Mutating an antibody Fv against the KH domain of Era

The target is the type-2 KH domain of the GTPase Era from Thermosipho melanesiensis. The site spans helices, strands and their connecting loops, and mixes basic side chains with exposed hydrophobic ones.

Target sequence: TYEEIPHSVAVIVEEIKERDNGILYIRANIYVDRNSQKGIIIGNKGTMIKKIGQNARQEIEYLVGGKVFLDLHVKVKR

Starting Fv: VH: QVQLVQSGAEVKKPGASVKVSCKASGYTFEWSFSHWVRQAPGQGLEWMGEILPMYGTPNYNEKFKSRVTMTRDTSTSTVYMELSSLRSEDTAVYYCARSPISQPLDLWGQGTTVTVSS VL: DIQMTQSPSSLSASVGDRVTITCRASQGIIDDLAWYQQKPGKAPKLLIYSADALDTGVPSRFSGSGSGTDFTFTISSLQPEDIATYYCQQYSDLPWTFGQGTKLEIK

Modelled complex:
């Protein structure tokens, strides 16, 4: 079960490329409106962002039908 | 070039402390977890803890929590592990390693040998 | 804590043999399992992540399979340079834990 995620969050895929082993590399940014929301997404000691990353990877793998390398960052919208 | 470069070997007496450094280059330091893993002679790998440099507060393996301190300096892209109250069984190679969020340890330092002897 | 049990602890095989190492988790970890190769005097090297995904540059003779609690690592045709100790590792829950290792030798 997921922790509540703020409704002001946007997820943007910045890059998709195929690595030489055939696995997709995906760079994605989670954009938040303010620095304080960054802390909520990261969570205590990074535990929230780790859970978000694990679930996102599984969902992306389901959609593409293969294994991926997910490179996830959190940024503040400008 | 993507790499982790660790400080040199240390020889310590029981009861002392050791602080090992690990300098990262070639990747976004703040958004990958930095980990410490140790290996006693002839033994397996033991995870000691992790730190996300963007957050700064580590998660420790409970086995080491009372004696280990992990810190980072984002201006130099360096993580540190300090182990106090050393015992002979702390003799090991100490590795730093990186994991991107939701990935395992895909980059390892060369290791730092710490020898604890009286 | 999730315990990782590797089998066998050591094995000896000939060049060209198919080699299989197993790893069992004490509770379900879905596919958050990695395999590492460690040669004497060197740091471990990631071979496989997500149970069956080869890391960049890893030869195709290496493969992984499994999900949940039971995982398998296979070298389809053993080469002399594959002499190493192999470790499985779960990265589902903290603390991260490794199997005890499998030392692979050439006959």
């Amino acid at each position: 079960t997921y922790e509540e995620i703020p409704h002001s969050v946007a997820v943007i895929v910045e890059e998709i490329k195929e690595r030489d082993n055939g696995i997709l590399y995906i760079r994605a940014n989670i954009y938040v409106d303010r620095n304080s929301q960054k802390g909520i997404i990261i969570g205590n000691k990074g535990t929230m962002i780790k859970k978000i990353g694990q679930n996102a990877r599984q969902e992306i793998e389901y959609l593409v039908g293969g294994k991926v390398f997910l490179d996830l960052h959190v940024k503040v919208k400008r | 070039q993507v790499q982790l470069v660790q400080s040199g070997a240390e020889v310590k007496k029981p009861g002392a402390s050791v602080k090992v450094s690990c300098k990262a280059s070639g990747y976004t330091f703040e958004w990958s977890f930095s980990h410490w893993v140790r290996q006693a002679p002839g033994q397996g790998l033991e995870w000691m803890g992790e730190i996300l440099p963007m957050y700064g507060t580590p998660n420790y393996n409970e086995k080491f929590k009372s004696r280990v301190t992990m810190t980072r300096d984002t201006s130099t892209s360096t993580v540190y592990m300090e182990l106090s109250s050393l015992r002979s069984e702390d003799t090991a190679v100490y590795y730093c390693a990186r994991s991107p969020i939701s990935q395992p340890l895909d980059l390892w330092g060369q290791g730092t040998t710490v020898t604890v002897s009286s | 804590d999730i315990q990782m049990t590797q089998s066998p602890s050591s094995l000896s095989a000939s060049v060209g043999d198919r080699v299989t190492i197993t790893c069992r988790a004490s509770q379900g970890i879905i596919d958050d399992l990695a395999w590492y190769q460690q040669k004497p005097g060197k740091a471990p090297k990631l071979l496989i992540y997500s149970a069956d995904a080869l890391d960049t540059g890893v030869p195709s003779r290496f493969s992984g399979s499994g999900s949940g609690t039971d995982f398998t690592f296979t070298i389809s045709s053993l080469q002399p340079e594959d002499i190493a100790t192999y470790y499985c590792q779960q990265y589902s829950d903290l603390p991260w834990t490794f199997g005890q290792g499998t030392k692979l030798e050439i006959k």

All structures and binding outcomes here are computed, and none has been checked by experiment. Numbering is sequential along each chain. Binder residues carry VH or VL, and residues without a prefix belong to the target.

At the start, VH meets the helical residues K38, I42, I49 and K50, the loop at K45, and the strand residues F69, H73 and V74. VL lies against N21, I23, Q54, R57, K67 and F69. Each design is made from the incumbent, the best design so far, and compared with it.

Design 1. Given VH D106->R, the model expects diminished binding. The aspartate in CDR-H3 only grazes F69, yet with arginine there is no reliably placed complex. So faint a contact does not explain the loss. The acid may support the loop's shape or suit the target's basic surface. The mutation is dropped.

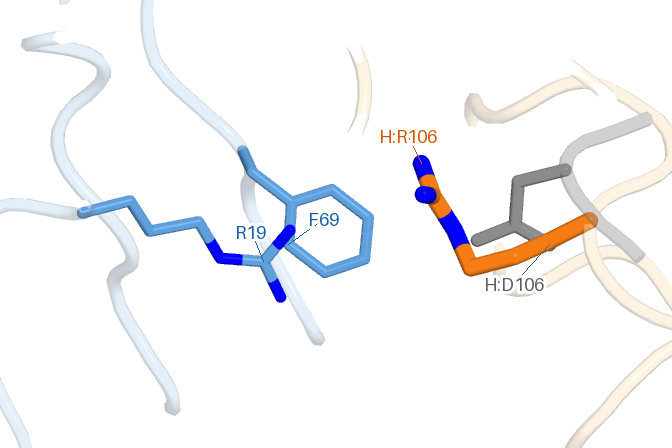
VH D106->R beside target R19 and F69, with the old side chain gray, the new one orange and target residues blue. In every panel, a dashed line is a polar contact in that particular model; some don't hold up in repeat predictions, and the text doesn't count them.

Design 2. Against the target, VL Y49->P makes for a worse predicted binder. This framework tyrosine rests on I23 and F69, and the proline version finds no convincing binding mode. Proline probably removes the aromatic cover for these hydrophobic strand residues, and may also distort the backbone leading into CDR-L2. Tyrosine stays.

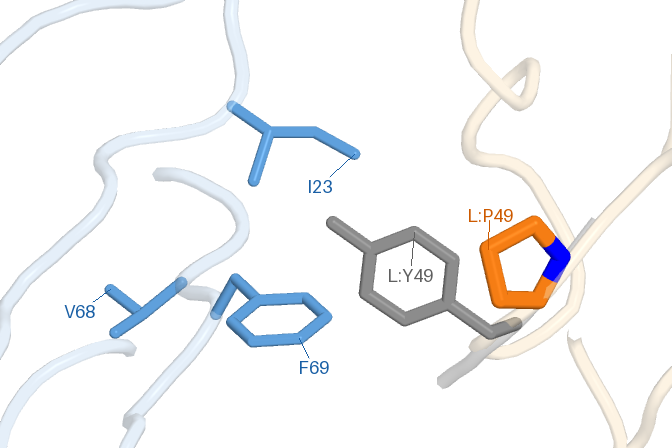
VL Y49->P with target I23, V68 and F69.

Design 3. With VH I101->Y installed, the Fv is predicted to be an inferior binder. The isoleucine in CDR-H3 makes an aliphatic contact with helical I49, while the tyrosine variant cannot be placed with confidence. A long, rigid ring with a polar tip may not fit the space that the compact branched chain fills. The incumbent stands.

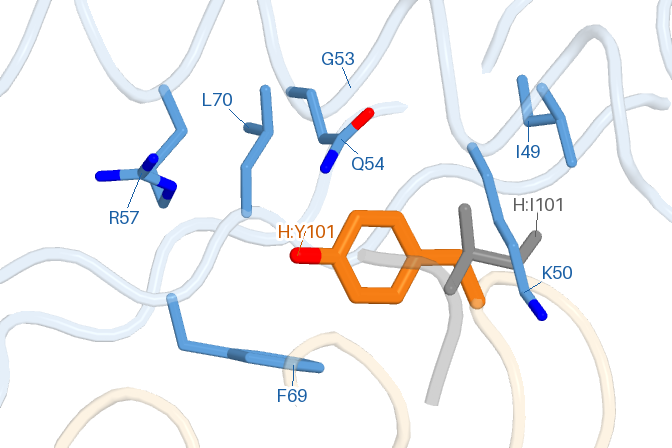
VH I101->Y among target I49, K50, G53, Q54, R57, F69 and L70.

Design 4. Predicted affinity following VL D52->V is about level with the incumbent's. The CDR-L2 aspartate both lies against K67 and forms a salt bridge with it, and valine keeps only the packing. The VL S50 backbone hydrogen bond to K67 and the VH W31 contact with K38 also go. The salt bridge appears dispensable, perhaps because VL D31 also pairs with K67. With no gain, aspartate is retained.

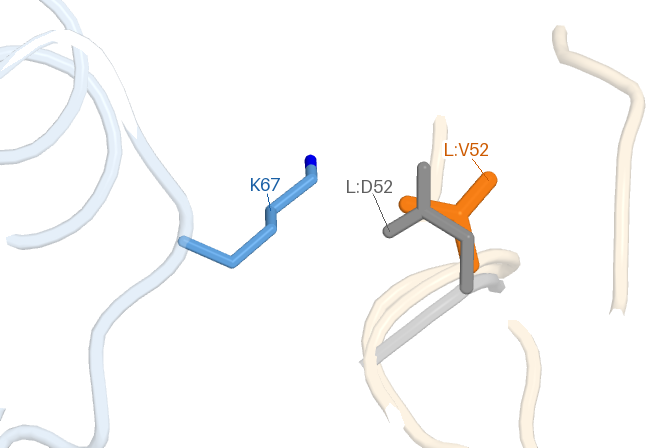
VL D52->V next to target K67.

Design 5. Given VL L54->M, the model expects essentially unaltered binding. Leucine and methionine make the same hydrogen bond from the CDR-L2 backbone to N21. A main-chain contact plausibly survives an exchange between similar hydrophobic side chains. The incumbent keeps its leucine.

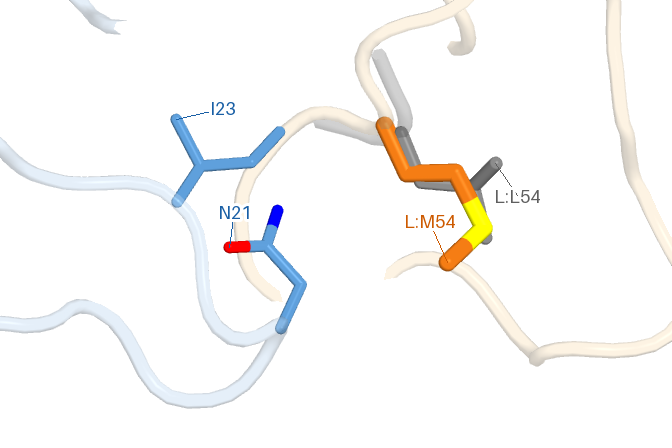
VL L54->M near target N21 and I23.

Design 6. VH P100->W makes for a worse binder in the prediction. Proline sits against F69 in CDR-H3, and tryptophan leaves the complex without a dependable pose. An aromatic partner for F69 might look attractive, but the indole is much larger and lacks proline's restraint on the backbone. Either change could unsettle the loop. The mutation is set aside.

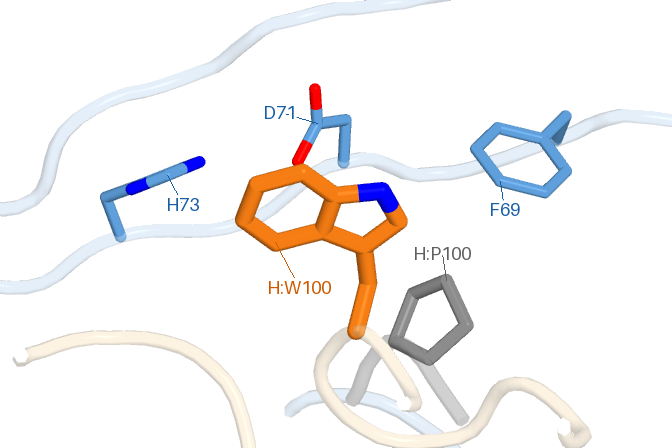
VH P100->W with target F69, D71 and H73.

Design 7. With VH W31->L installed, the binder is expected to prove inferior. The CDR-H1 tryptophan reaches from K38 and I42 on a helix to H73 and V74 on a strand. With leucine, the model settles on no credible arrangement. Leucine is hydrophobic too, so the patch probably needs the breadth of the flat ring. Tryptophan remains.

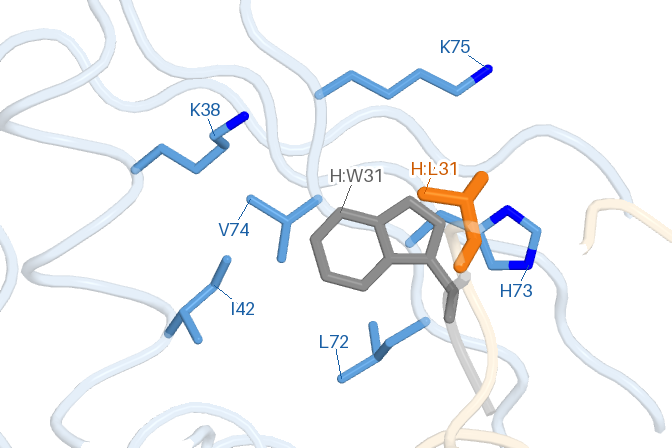
VH W31->L among target K38, I42, L72, H73, V74 and K75.

Design 8. Predicted affinity decreases following VH D106->A. The aspartate's light touch on F69 again gives way to an unresolved complex. Alanine is small and neutral, so the bulk and positive charge of arginine cannot account for both results. Loss of the carboxylate is the common factor, though the target contacts do not reveal its role. Aspartate stays.

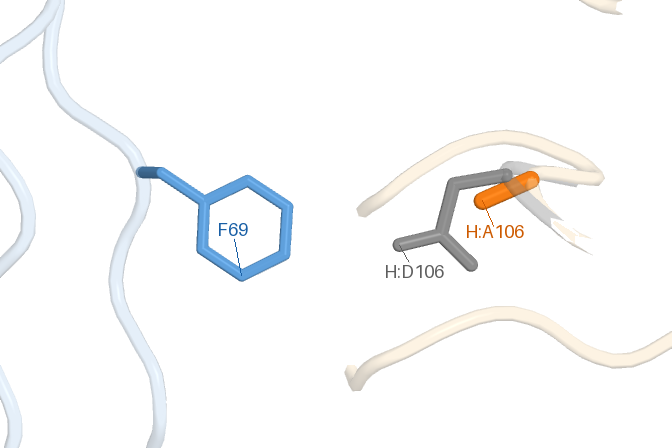
VH D106->A beside target F69.

Design 9. Given VL A53->V, the model expects weaker binding. The CDR-L2 alanine lies against K67, and the valine variant has no trustworthy docked structure. The fit may be close enough that a branched side chain crowds the neighboring target loops. The mutation is not kept.

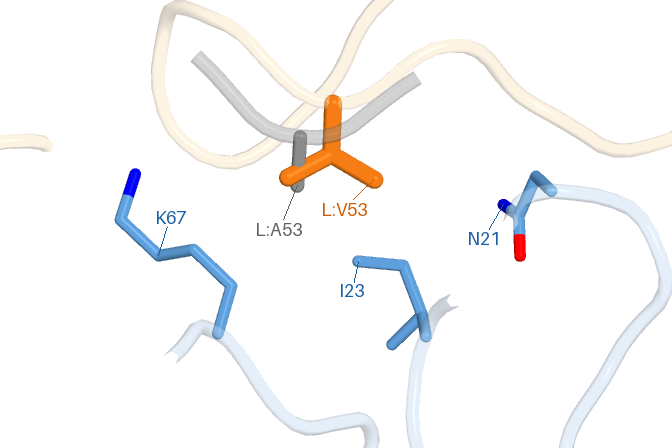
VL A53->V with target N21, I23 and K67.

Design 10. Against the target, VL D32->E makes for a far better predicted binder. The CDR-L1 aspartate forms a salt bridge with R57. Glutamate preserves it while also packing against Q54 and forming a hydrogen bond with it. The extra methylene seems to give the same charge enough reach to engage both residues on this helix. This design becomes the incumbent.

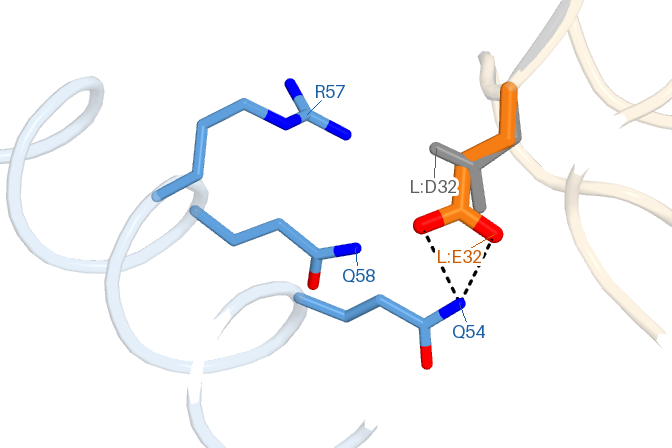
VL D32->E facing target Q54, R57 and Q58.

Design 11. With VL L94->D installed, the Fv is predicted to bind less well than the new incumbent. The CDR-L3 leucine just brushes K50, whereas aspartate forms a salt bridge with it. However, VH Y55 stops packing on N44, VH T57 leaves K45, and VH N59 loses its hydrogen bond to the K45 backbone. K50 already has a partner in VH E50, so another acid may add too little to offset the loosened CDR-H2. Leucine is retained.

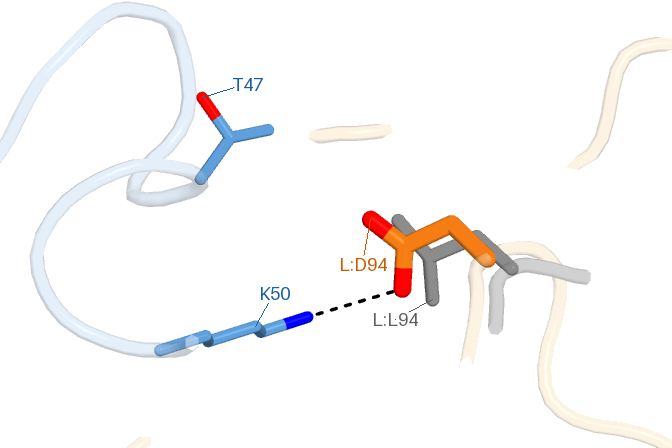
VL L94->D near target T47 and K50.

Design 12. Predicted affinity falls sharply following VH P100->L. Leucine keeps the contact with F69 and extends to D71, but VH S102 loses a hydrogen bond to the Q54 backbone. Both replacements tried here are larger and less constrained than proline, which suggests that CDR-H3 depends on a compact, rigid residue. Touching more of the target does not compensate, and proline stays.

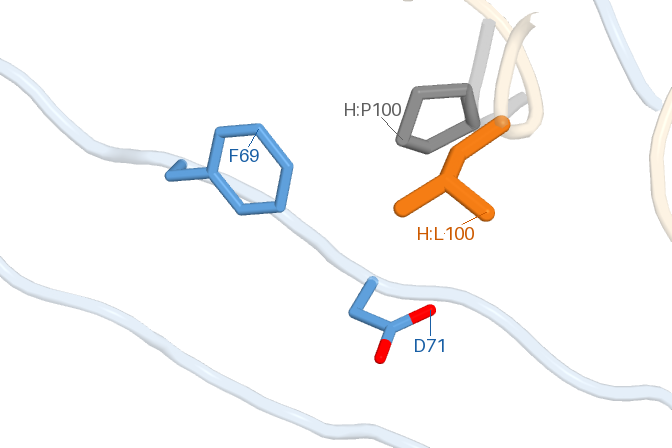
VH P100->L with target F69 and D71.

Design 13. Given VH N59->K, the model expects diminished binding. The CDR-H2 asparagine packs against K45 and hydrogen bonds to its backbone. Lysine keeps the packing alone. The likely cost is the missing hydrogen bond, together with a positive charge placed beside a target lysine. The incumbent holds.

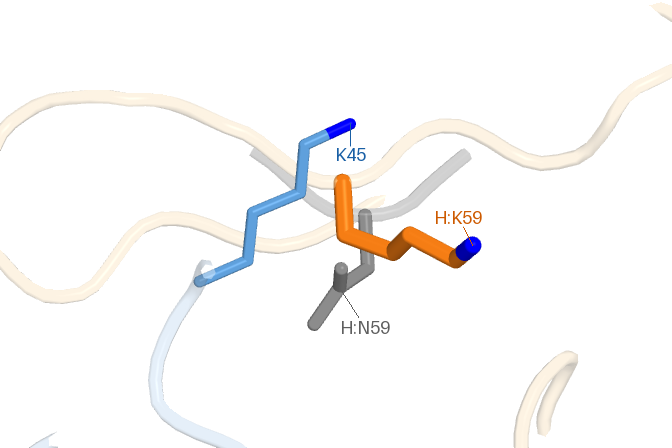
VH N59->K next to target K45.

Design 14. VH Y55->D makes for a better predicted binder. The CDR-H2 tyrosine touches I42, N44 and K45 and hydrogen bonds to N44, while aspartate touches only I42. Elsewhere, VH L52 gains contact with I42, and VL Y49 gains hydrogen bonds to the backbone of V68 and F69. VH T57 loses contact with K45, and VL E32 loses its salt bridge to R57.

Removing the ring may let the Fv settle differently, and an acid may suit the lysine-rich surroundings, although it forms no salt bridge. The local contacts alone do not explain the gain. This is the new incumbent, and it also carries VL D32->E.

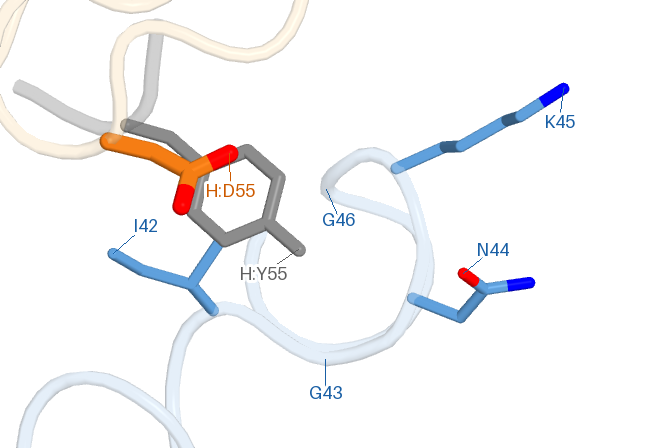
VH Y55->D alongside target I42, G43, N44, K45 and G46.

Design 15. With VL S50->R installed, the binder is expected to prove inferior. The CDR-L2 serine lies against K67 and hydrogen bonds to it through its backbone. Arginine keeps both interactions, packs on R57 and forms a salt bridge with E61, but brings its charge close to R57 and K67. VH S102 also loses its packing on G53 and Q54, and VH N59 its packing on K45. Repulsion and shifted loops probably outweigh the new ion pair. Serine stays.

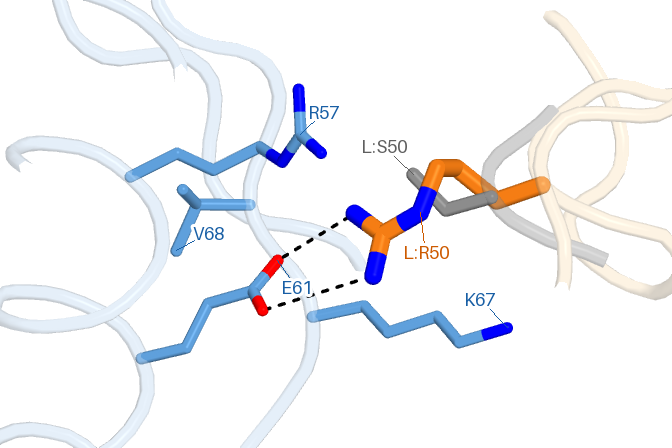
VL S50->R among target R57, E61, K67 and V68.

Design 16. Predicted affinity increases following VH P58->T. The CDR-H2 proline has no persistent target contact, and threonine only skims K45. The larger changes are nearby, where VH M54 now packs on K38 and VH T57 returns to K45. Freeing the backbone may help CDR-H2 lie against the target, an indirect benefit. The mutation joins the earlier two in a new incumbent.

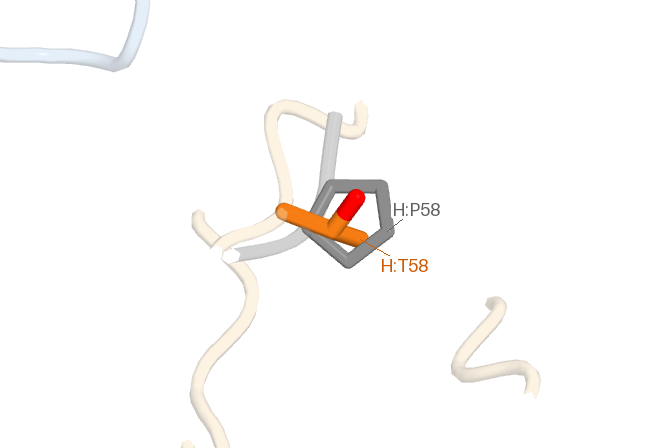
VH P58->T, with no target residue close enough to be drawn.

Design 17. Given VL S50->H, the model expects much the same binding. In this incumbent, serine hydrogen bonds to R57 as well as contacting K67. Histidine keeps the hydrogen bonds to both, gives up packing on K67, packs on R57 and adds a hydrogen bond to the V68 backbone. VL Y49 loses its hold on V68 but bonds to R19, while VH Q103 and VH P104 gain packing on L70 and F69, respectively.

These exchanges appear to balance. Since a mostly neutral ring is tolerated, arginine's penalty probably comes from its charge or length. The incumbent is unchanged.

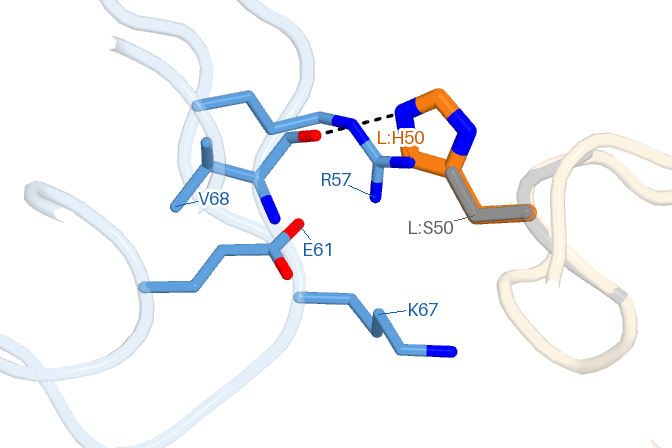
VL S50->H with target R57, E61, K67 and V68.

The best overall is design 16, carrying VL D32->E + VH Y55->D + VH P58->T. Its interface is modelled with confidence, and it is predicted to bind far better than the starting Fv.

Final Fv: VH: QVQLVQSGAEVKKPGASVKVSCKASGYTFEWSFSHWVRQAPGQGLEWMGEILPMDGTTNYNEKFKSRVTMTRDTSTSTVYMELSSLRSEDTAVYYCARSPISQPLDLWGQGTTVTVSS VL: DIQMTQSPSSLSASVGDRVTITCRASQGIIDELAWYQQKPGKAPKLLIYSADALDTGVPSRFSGSGSGTDFTFTISSLQPEDIATYYCQQYSDLPWTFGQGTKLEIK

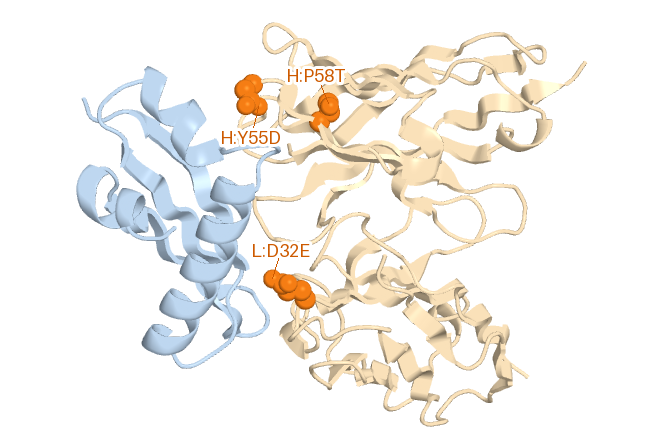
The final complex, with the target pale blue, the binder pale orange and side chains that differ from the start as orange spheres.

The predictions favor closely fitted cover for the target's hydrophobic patches. VH W31 supplies a broad ring across K38, I42, H73 and V74, and VH I101 a compact aliphatic chain against I49. F69 is best met by the rigid VH P100 and the aromatic VL Y49, which also bonds to the backbone of V68 and F69. VH 106 favors its acid, for reasons the contacts leave open.

On the polar side, the predictions favor glutamate at VL 32, whose lasting contact is the hydrogen bond to Q54. VL D31 pairs with R57 and K67, and VH E50 with K50. Near K67, VL 53 does best small and VL 50 accepts serine or histidine, while VL 52 and VL 54 tolerate the hydrophobic replacements tried. Along I42 and K45, the preferred CDR-H2 has a short acid at VH 55, threonine at VH 58 and a hydrogen-bonding asparagine at VH 59.

The changes to avoid, on these predictions, are added positive charge beside K45, R57 or K67, extra bulk at VH 100, VH 101 or VL 53, and loss of the rings at VH 31 or VL 49. A new salt bridge is also a poor trade when, as at VL 94 and VL 50, it comes at the expense of contacts elsewhere.